# Fitting a helical minibinder to profilin

How does a helix bind a surface where oily side chains lie among polar ones? It has to cover the hydrophobic groups while leaving amides and charges access to water or to new hydrogen-bond partners. A largely helical site on profilin from Eutreptiella gymnastica poses this problem to a 63-residue minibinder.

Target sequence: MSWQDYVDTNLVGSGHCHYAAIIGVDGGGVWAKSEGWAIEADCPAIVEAMTKSPDDLFAAGLKLGTKKFFTIQAENNSFYGKCGTDGLAMACSKQAIVIGYHGEGPTGPNCKIVVEQIRDYLLGVGY

Starting binder: NRKIFSDEEVRAMIDIIKAMMRFLQRRKEAAGGGEGSEEAEAIDRLLPRLLSALIYLQVYLNQ

Structure prediction before any mutation:
């Protein structure tokens, strides 16, 4: 199974993520992402926030491009934040950060669930 | 969405899927885990489908 299959089938294909990505914790290299989602410039800051500055992430939230996502929940190596109707879910495994983004709609709690389930699966298979 | 199954029934289905995924992962590891194994490739095709079903049920349980 390719990393792109996790993004396309299990994250976006769940119906609860409009965009998704899986990045490495060591430097934020993109293992896979949704086509057309320009996240690469934000990946180093994502890694810093999730692995080195979780207290700042809880307090201040996270900027992705021009959007500021205010923290709704940050626990268990997970983050969920909102910017208006948009939501951002992230969860760290041992080697990766699983990322899901949703636009307008009642998908926020479900997007977080999906992202965390993929993270838990990756942990179970050694990532 | 309208719930047809109780939370207890959904949790039982989740437990079954998790057990199937653990079995397949252990079997893949016992087969040496190498690329080109026909069994490992078949397991790699099945695990994403089980994972999708698990995700669906976890979402269903939260509603």

Each mutant is made from the best design so far, the incumbent, and compared with it. All structures and outcomes here are computed, and none has been confirmed by experiment.

## 1. R49T

R49, on the binder's second helix, has no steady contact with the target. Is binding preserved in the R49T mutant?

No, predicted binding is reduced. Threonine makes no lasting contact either, so the interface does not explain the loss. Its branched side chain may suit a helix less well.

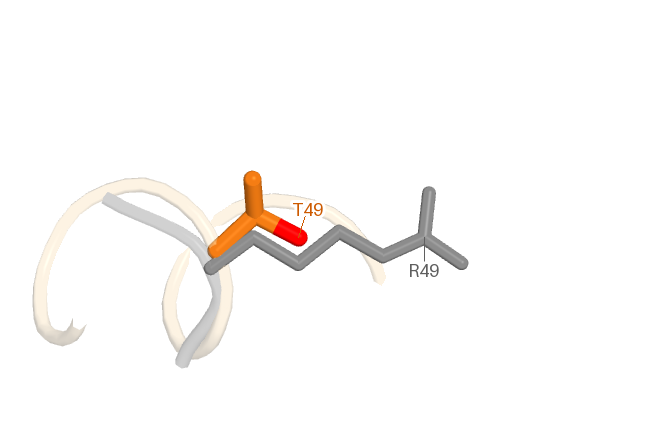
R49T, with the old side chain gray and the new one orange; target residues, blue in close-ups, are too distant to appear here. Only one of the repeated predictions is pictured each time, with dashes for its possible hydrogen bonds; the discussion ignores those that don't recur across predictions.

## 2. S52K

S52, on the binder's second helix, hydrogen-bonds to target N10. Were the binder to carry S52K, how would it fare?

Likely far worse than the incumbent. No reliable bound arrangement emerges. Lysine is probably too long to reproduce serine's close polar contact.

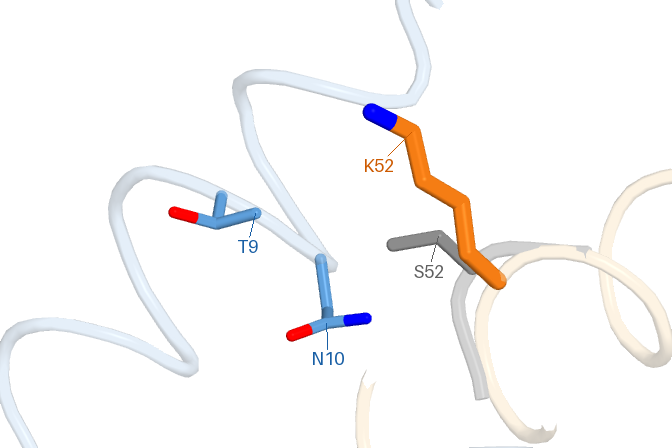
S52K beside target T9 and N10.

## 3. V59H

V59, late in the binder's second helix, rests against target H16 and N110. Does V59H diminish binding?

Yes, predicted binding falls sharply, and the binder's placement becomes uncertain. A larger, polar ring may fit poorly where compact valine sits.

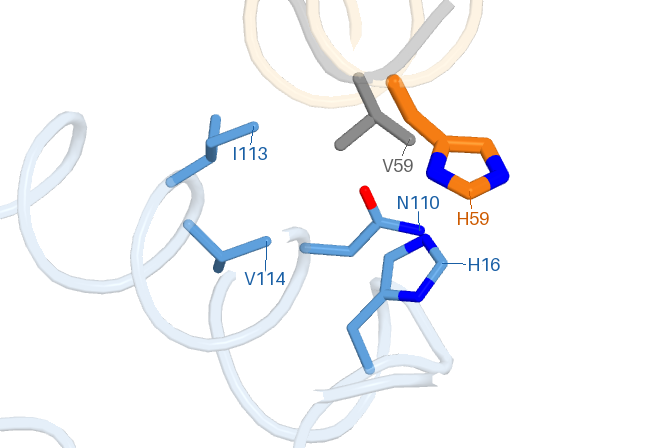
V59H overlaid on the earlier pose, with target H16, N110, I113 and V114.

## 4. D44E

D44, on the binder's second helix, only grazes target M1. Does binding hold up with D44E?

No, it is predicted to weaken. The longer glutamate hydrogen-bonds to the backbone of target M1, and binder I55 gains contact with target N10. These gains leave the decline unexplained.

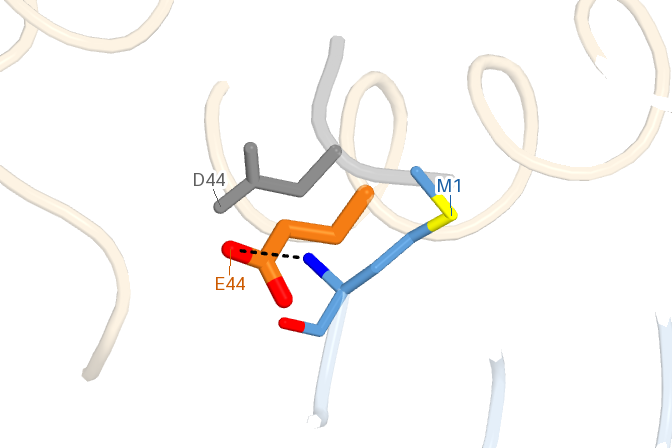
D44E beside target M1.

## 5. Q58N

Q58, on the binder's second helix, lies against target Q117. How would Q58N compare with the incumbent?

It would likely do worse. Asparagine keeps the contact and adds a hydrogen bond to target Q117, while binder I55 meets target N10. Asparagine's lower preference for helices may outweigh these additions.

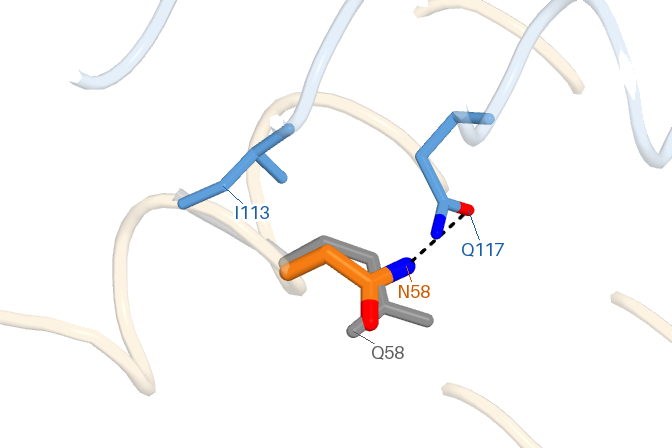
Q58N with target I113 and Q117.

## 6. L51F

L51, midway along the binder's second helix, nestles among target Y6, N10, I118 and Y121. Is binding diminished by L51F?

Yes, greatly, in the prediction, which finds no dependable complex. Phenylalanine is also hydrophobic, so the trouble is probably its broad, rigid ring.

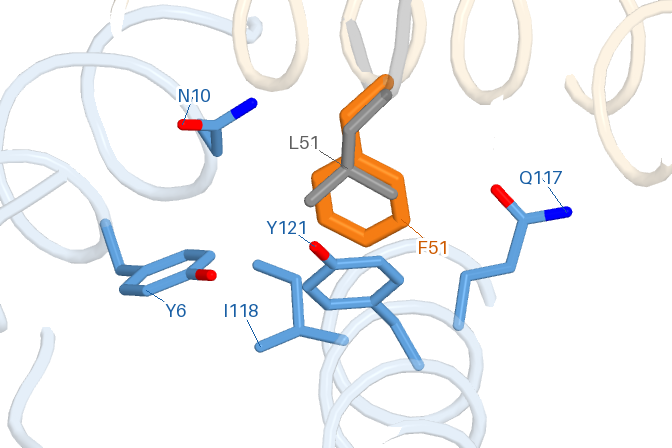
L51F among target Y6, N10, Q117, I118 and Y121.

## 7. D44M

Binder D44 still makes only glancing contact with target M1. Is binding preserved with D44M?

No, predicted binding drops, and the pose is too uncertain to show why. Offering one methionine to another brings no evident hydrophobic benefit.

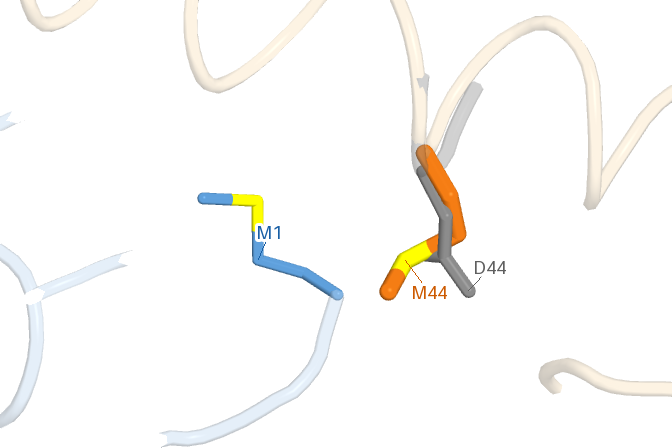
D44M near target M1.

## 8. Q25N

Q25, on the binder's first helix, touches target V125. Were it shortened by Q25N, how would the design fare?

Likely better, and Q25N is carried forward. Asparagine trades that contact for a hydrogen bond to target Y121, plausibly a better partner for an amide. Elsewhere, binder D44 bonds to the backbone of target M1, binder L47 meets that same methionine, and binder I55 reaches target N10. The benefit may therefore include a subtle reseating of the binder.

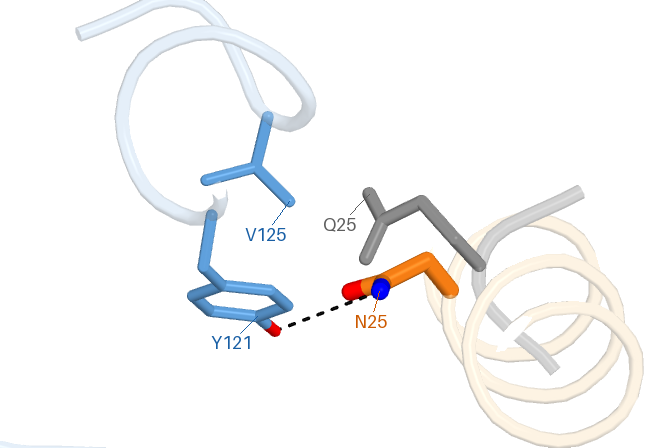
Q25N with target Y121 and V125.

## 9. P48I

P48, on the binder's second helix, contacts target M1 and hydrogen-bonds through its backbone to target N10. Does P48I weaken binding?

No, predicted binding is enhanced, and P48I joins the incumbent. Isoleucine keeps the backbone bond and lies against target D5, Y6 and T9. Binder I55 gains contact with target Q117, though binder L47 leaves target M1 and binder Q58 loses a hydrogen bond to target Q117. Isoleucine probably covers the target helix better, and removing proline may steady the binder's own.

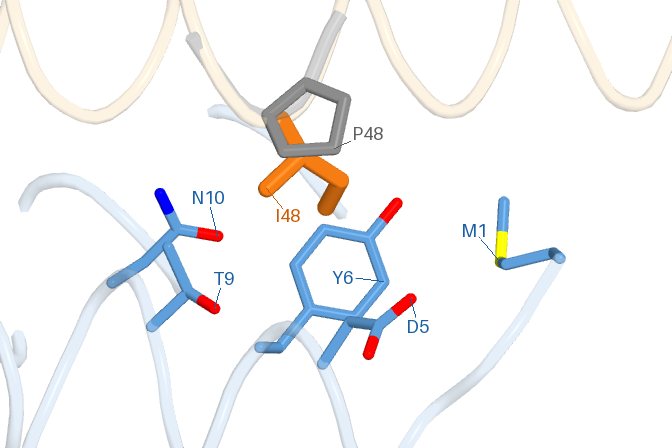
P48I with target M1, D5, Y6, T9 and N10.

## 10. I48F

Binder I48 now covers target D5, Y6 and T9, its backbone bonded to target N10. Is binding maintained with I48F?

No, it is predicted to be much weaker. Phenylalanine touches all of these and target M1, but the backbone bond disappears. Binder D44 also loses its bond to target M1, and binder I55 its contact with target Q117. The ring may wedge the surfaces apart.

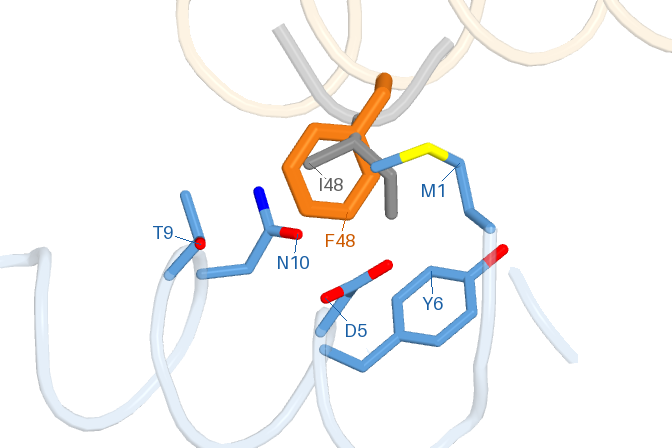
I48F with target M1, D5, Y6, T9 and N10.

## 11. S52Y

Binder S52 hydrogen-bonds to target N10. How would a binder carrying S52Y fare?

Likely far worse than the incumbent, with no trustworthy pose. Tyrosine keeps a hydroxyl but holds it much farther from the backbone. Together with S52K, this suggests there is little room here.

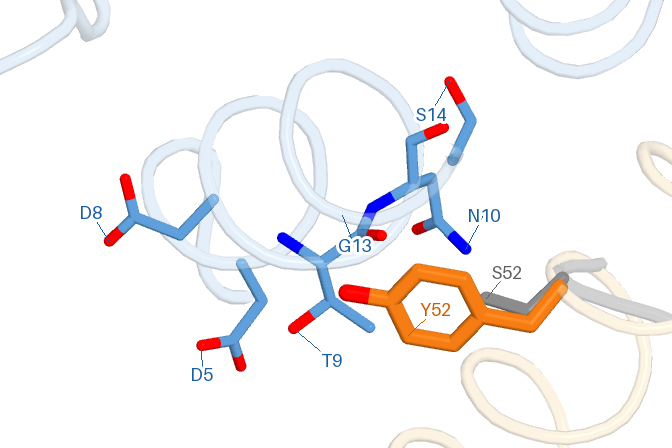
S52Y overlaid on the earlier pose, with target D5, D8, T9, N10, G13 and S14.

## 12. Q58Y

Binder Q58 leans on target Q117. Is binding diminished in the Q58Y mutant?

No, predicted binding is about the same, and the incumbent stays. Tyrosine still meets target Q117, while binder I55 loses touch with it. This position seems to accept a ring without profiting from it.

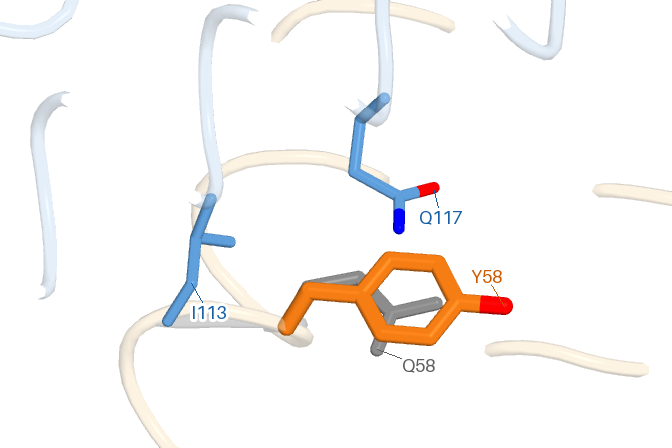
Q58Y with target I113 and Q117.

## 13. N62Y

N62, at the end of the binder's second helix, contacts target I113. Is binding preserved with N62Y?

Yes, it is essentially unchanged in the prediction, and the substitution is not kept. Tyrosine reaches target P109 as well as I113, but extra contact at this edge appears to add little.

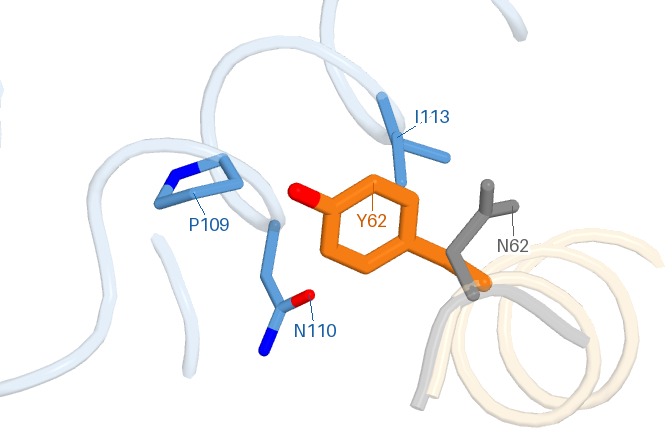
N62Y with target P109, N110 and I113.

## 14. L51I

Binder L51 sits among target Y6, N10, I118 and Y121. Where would L51I leave the design?

Likely on par with the incumbent, which keeps leucine. Isoleucine loses target I118 but holds the other contacts. Set beside L51F, this suggests that a moderate aliphatic size matters more than exact branching.

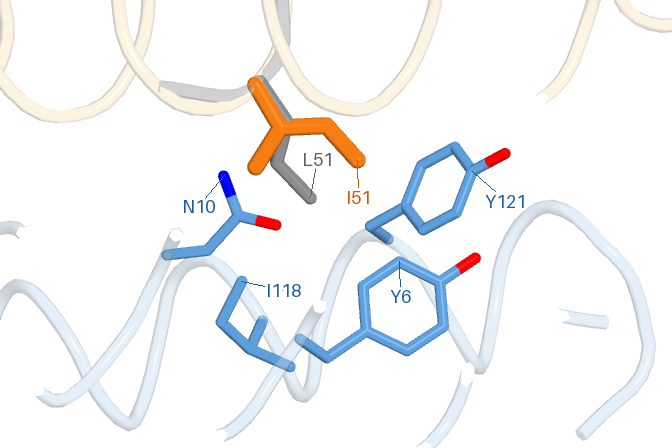
L51I among target Y6, N10, I118 and Y121.

## 15. Q63L

Q63, the binder's last residue, lies beyond the helix without a steady target partner. Does Q63L reduce binding?

Yes, modelled binding is reduced. Leucine only brushes target I113, perhaps leaving a greasy side chain mostly exposed to water.

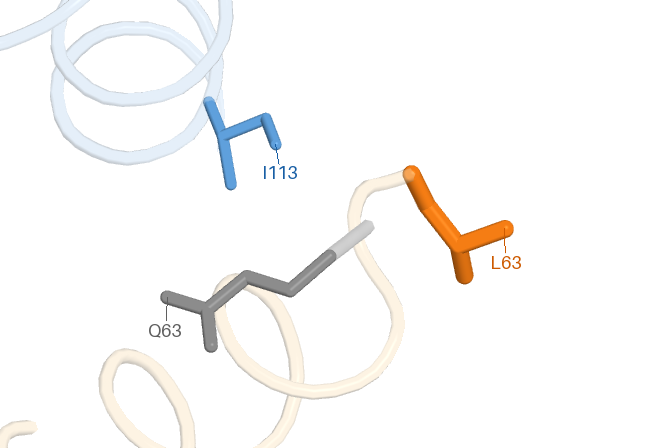
Q63L near target I113, with the old binder overlaid on the new pose.

## 16. D44H, L54Y and I55L

On the binder's second helix, D44 touches target M1 and bonds to its backbone, L54 skims target Q117, and I55 contacts target N10, V114, Q117 and I118. Is binding preserved when D44H, L54Y and I55L come together?

Preserved and improved, by prediction, so all three enter the incumbent. Histidine hydrogen-bonds to target D5 and rests on target Y6. Tyrosine lies against target Q117 and hydrogen-bonds to it, while leucine keeps isoleucine's partners. Rings that offer both packing and polar bonding may suit this mixed surface, but no substitution can be credited alone.

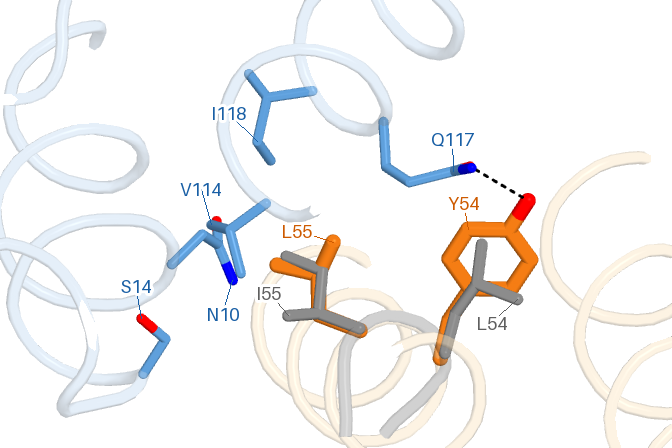
I55L and L54Y with target N10, S14, V114, Q117 and I118.

## 17. K28F, S52N and N62T

K28, on the binder's first helix, scarcely reaches target M1; binder S52 bonds to target N10, and binder N62 touches target I113. Were the binder to carry K28F, S52N and N62T, how would it fare?

Likely worse than the incumbent. Phenylalanine settles on target M1, asparagine keeps the bond to target N10 while adding target T9, and threonine retains target I113. The contacts neither explain the loss nor single out its source.

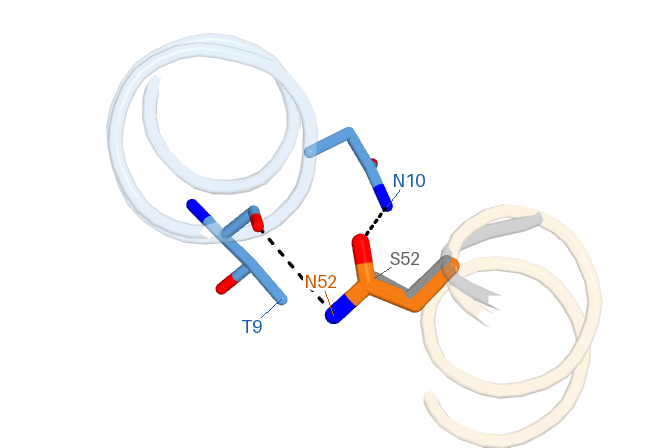
S52N beside target T9 and N10.

## 18. L51S, V59H and N62W

Binder L51 contacts target Y6, N10, I118 and Y121; binder V59 meets target H16 and N110; binder N62 touches target I113. Is binding diminished by L51S, V59H and N62W together?

Yes, predicted binding falls steeply, and no convincing complex emerges. V59H was very damaging alone and may be enough. Serine probably also gives up hydrophobic packing, but its share and tryptophan's cannot be separated.

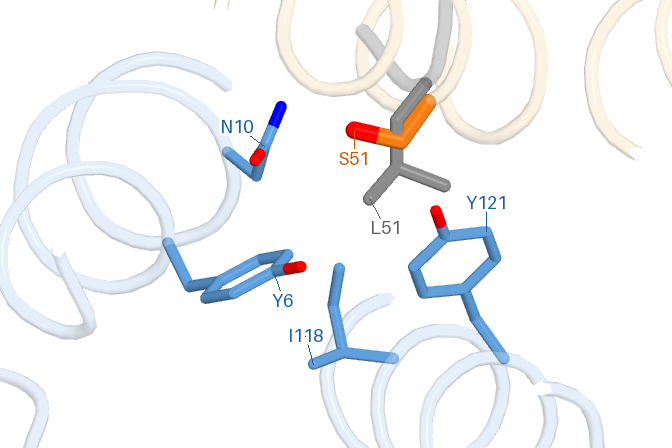
L51S overlaid on the earlier pose, with target Y6, N10, I118 and Y121.

## What does this target want from a binder?

The best design is mutant 16, which carries Q25N, D44H, P48I, L54Y and I55L. It is predicted to bind far better than the starting design, with a confidently modelled interface.

Final binder: NRKIFSDEEVRAMIDIIKAMMRFLNRRKEAAGGGEGSEEAEAIHRLLIRLLSAYLYLQVYLNQ

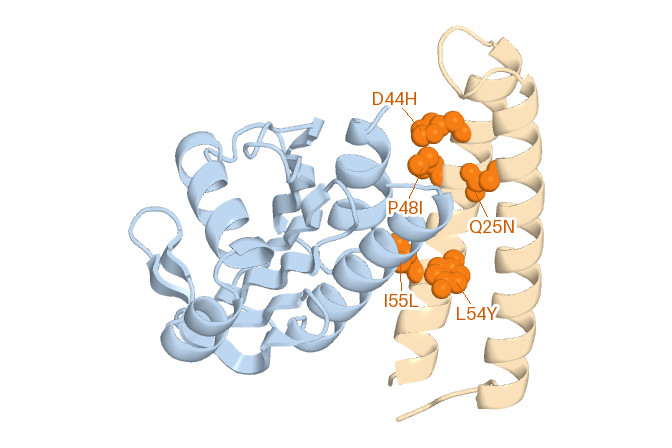
The final complex, with the target pale blue, the binder pale orange and the side chains that differ from the start as orange spheres.

The predictions favor a row of moderately sized aliphatic side chains on the binder's second helix. Binder I48 covers target D5, Y6, T9 and N10. Binder L51, where isoleucine also serves, and L55 together cover target Y6, V114, I118 and Y121, while binder V59 meets target H16 and N110.

Around this row, they favor polar groups with the right reach. Target N10 bonds to the binder's small S52 and to the backbone of its I48. Binder N25 bonds to target Y121, which binder M21 also contacts. Binder H44 and Y54, tested only in combination, pair with target D5 and Q117. Binder positions 58 and 62 accept tyrosine without gain.

The predictions argue against phenylalanine at binder positions 48 and 51, lysine or tyrosine at 52, and histidine at 59. Even positions 49 and 63, with no steady target contact, cannot be changed freely. Several mutants gain contacts yet lose predicted affinity, so a side chain's fit appears to matter more than how much it touches.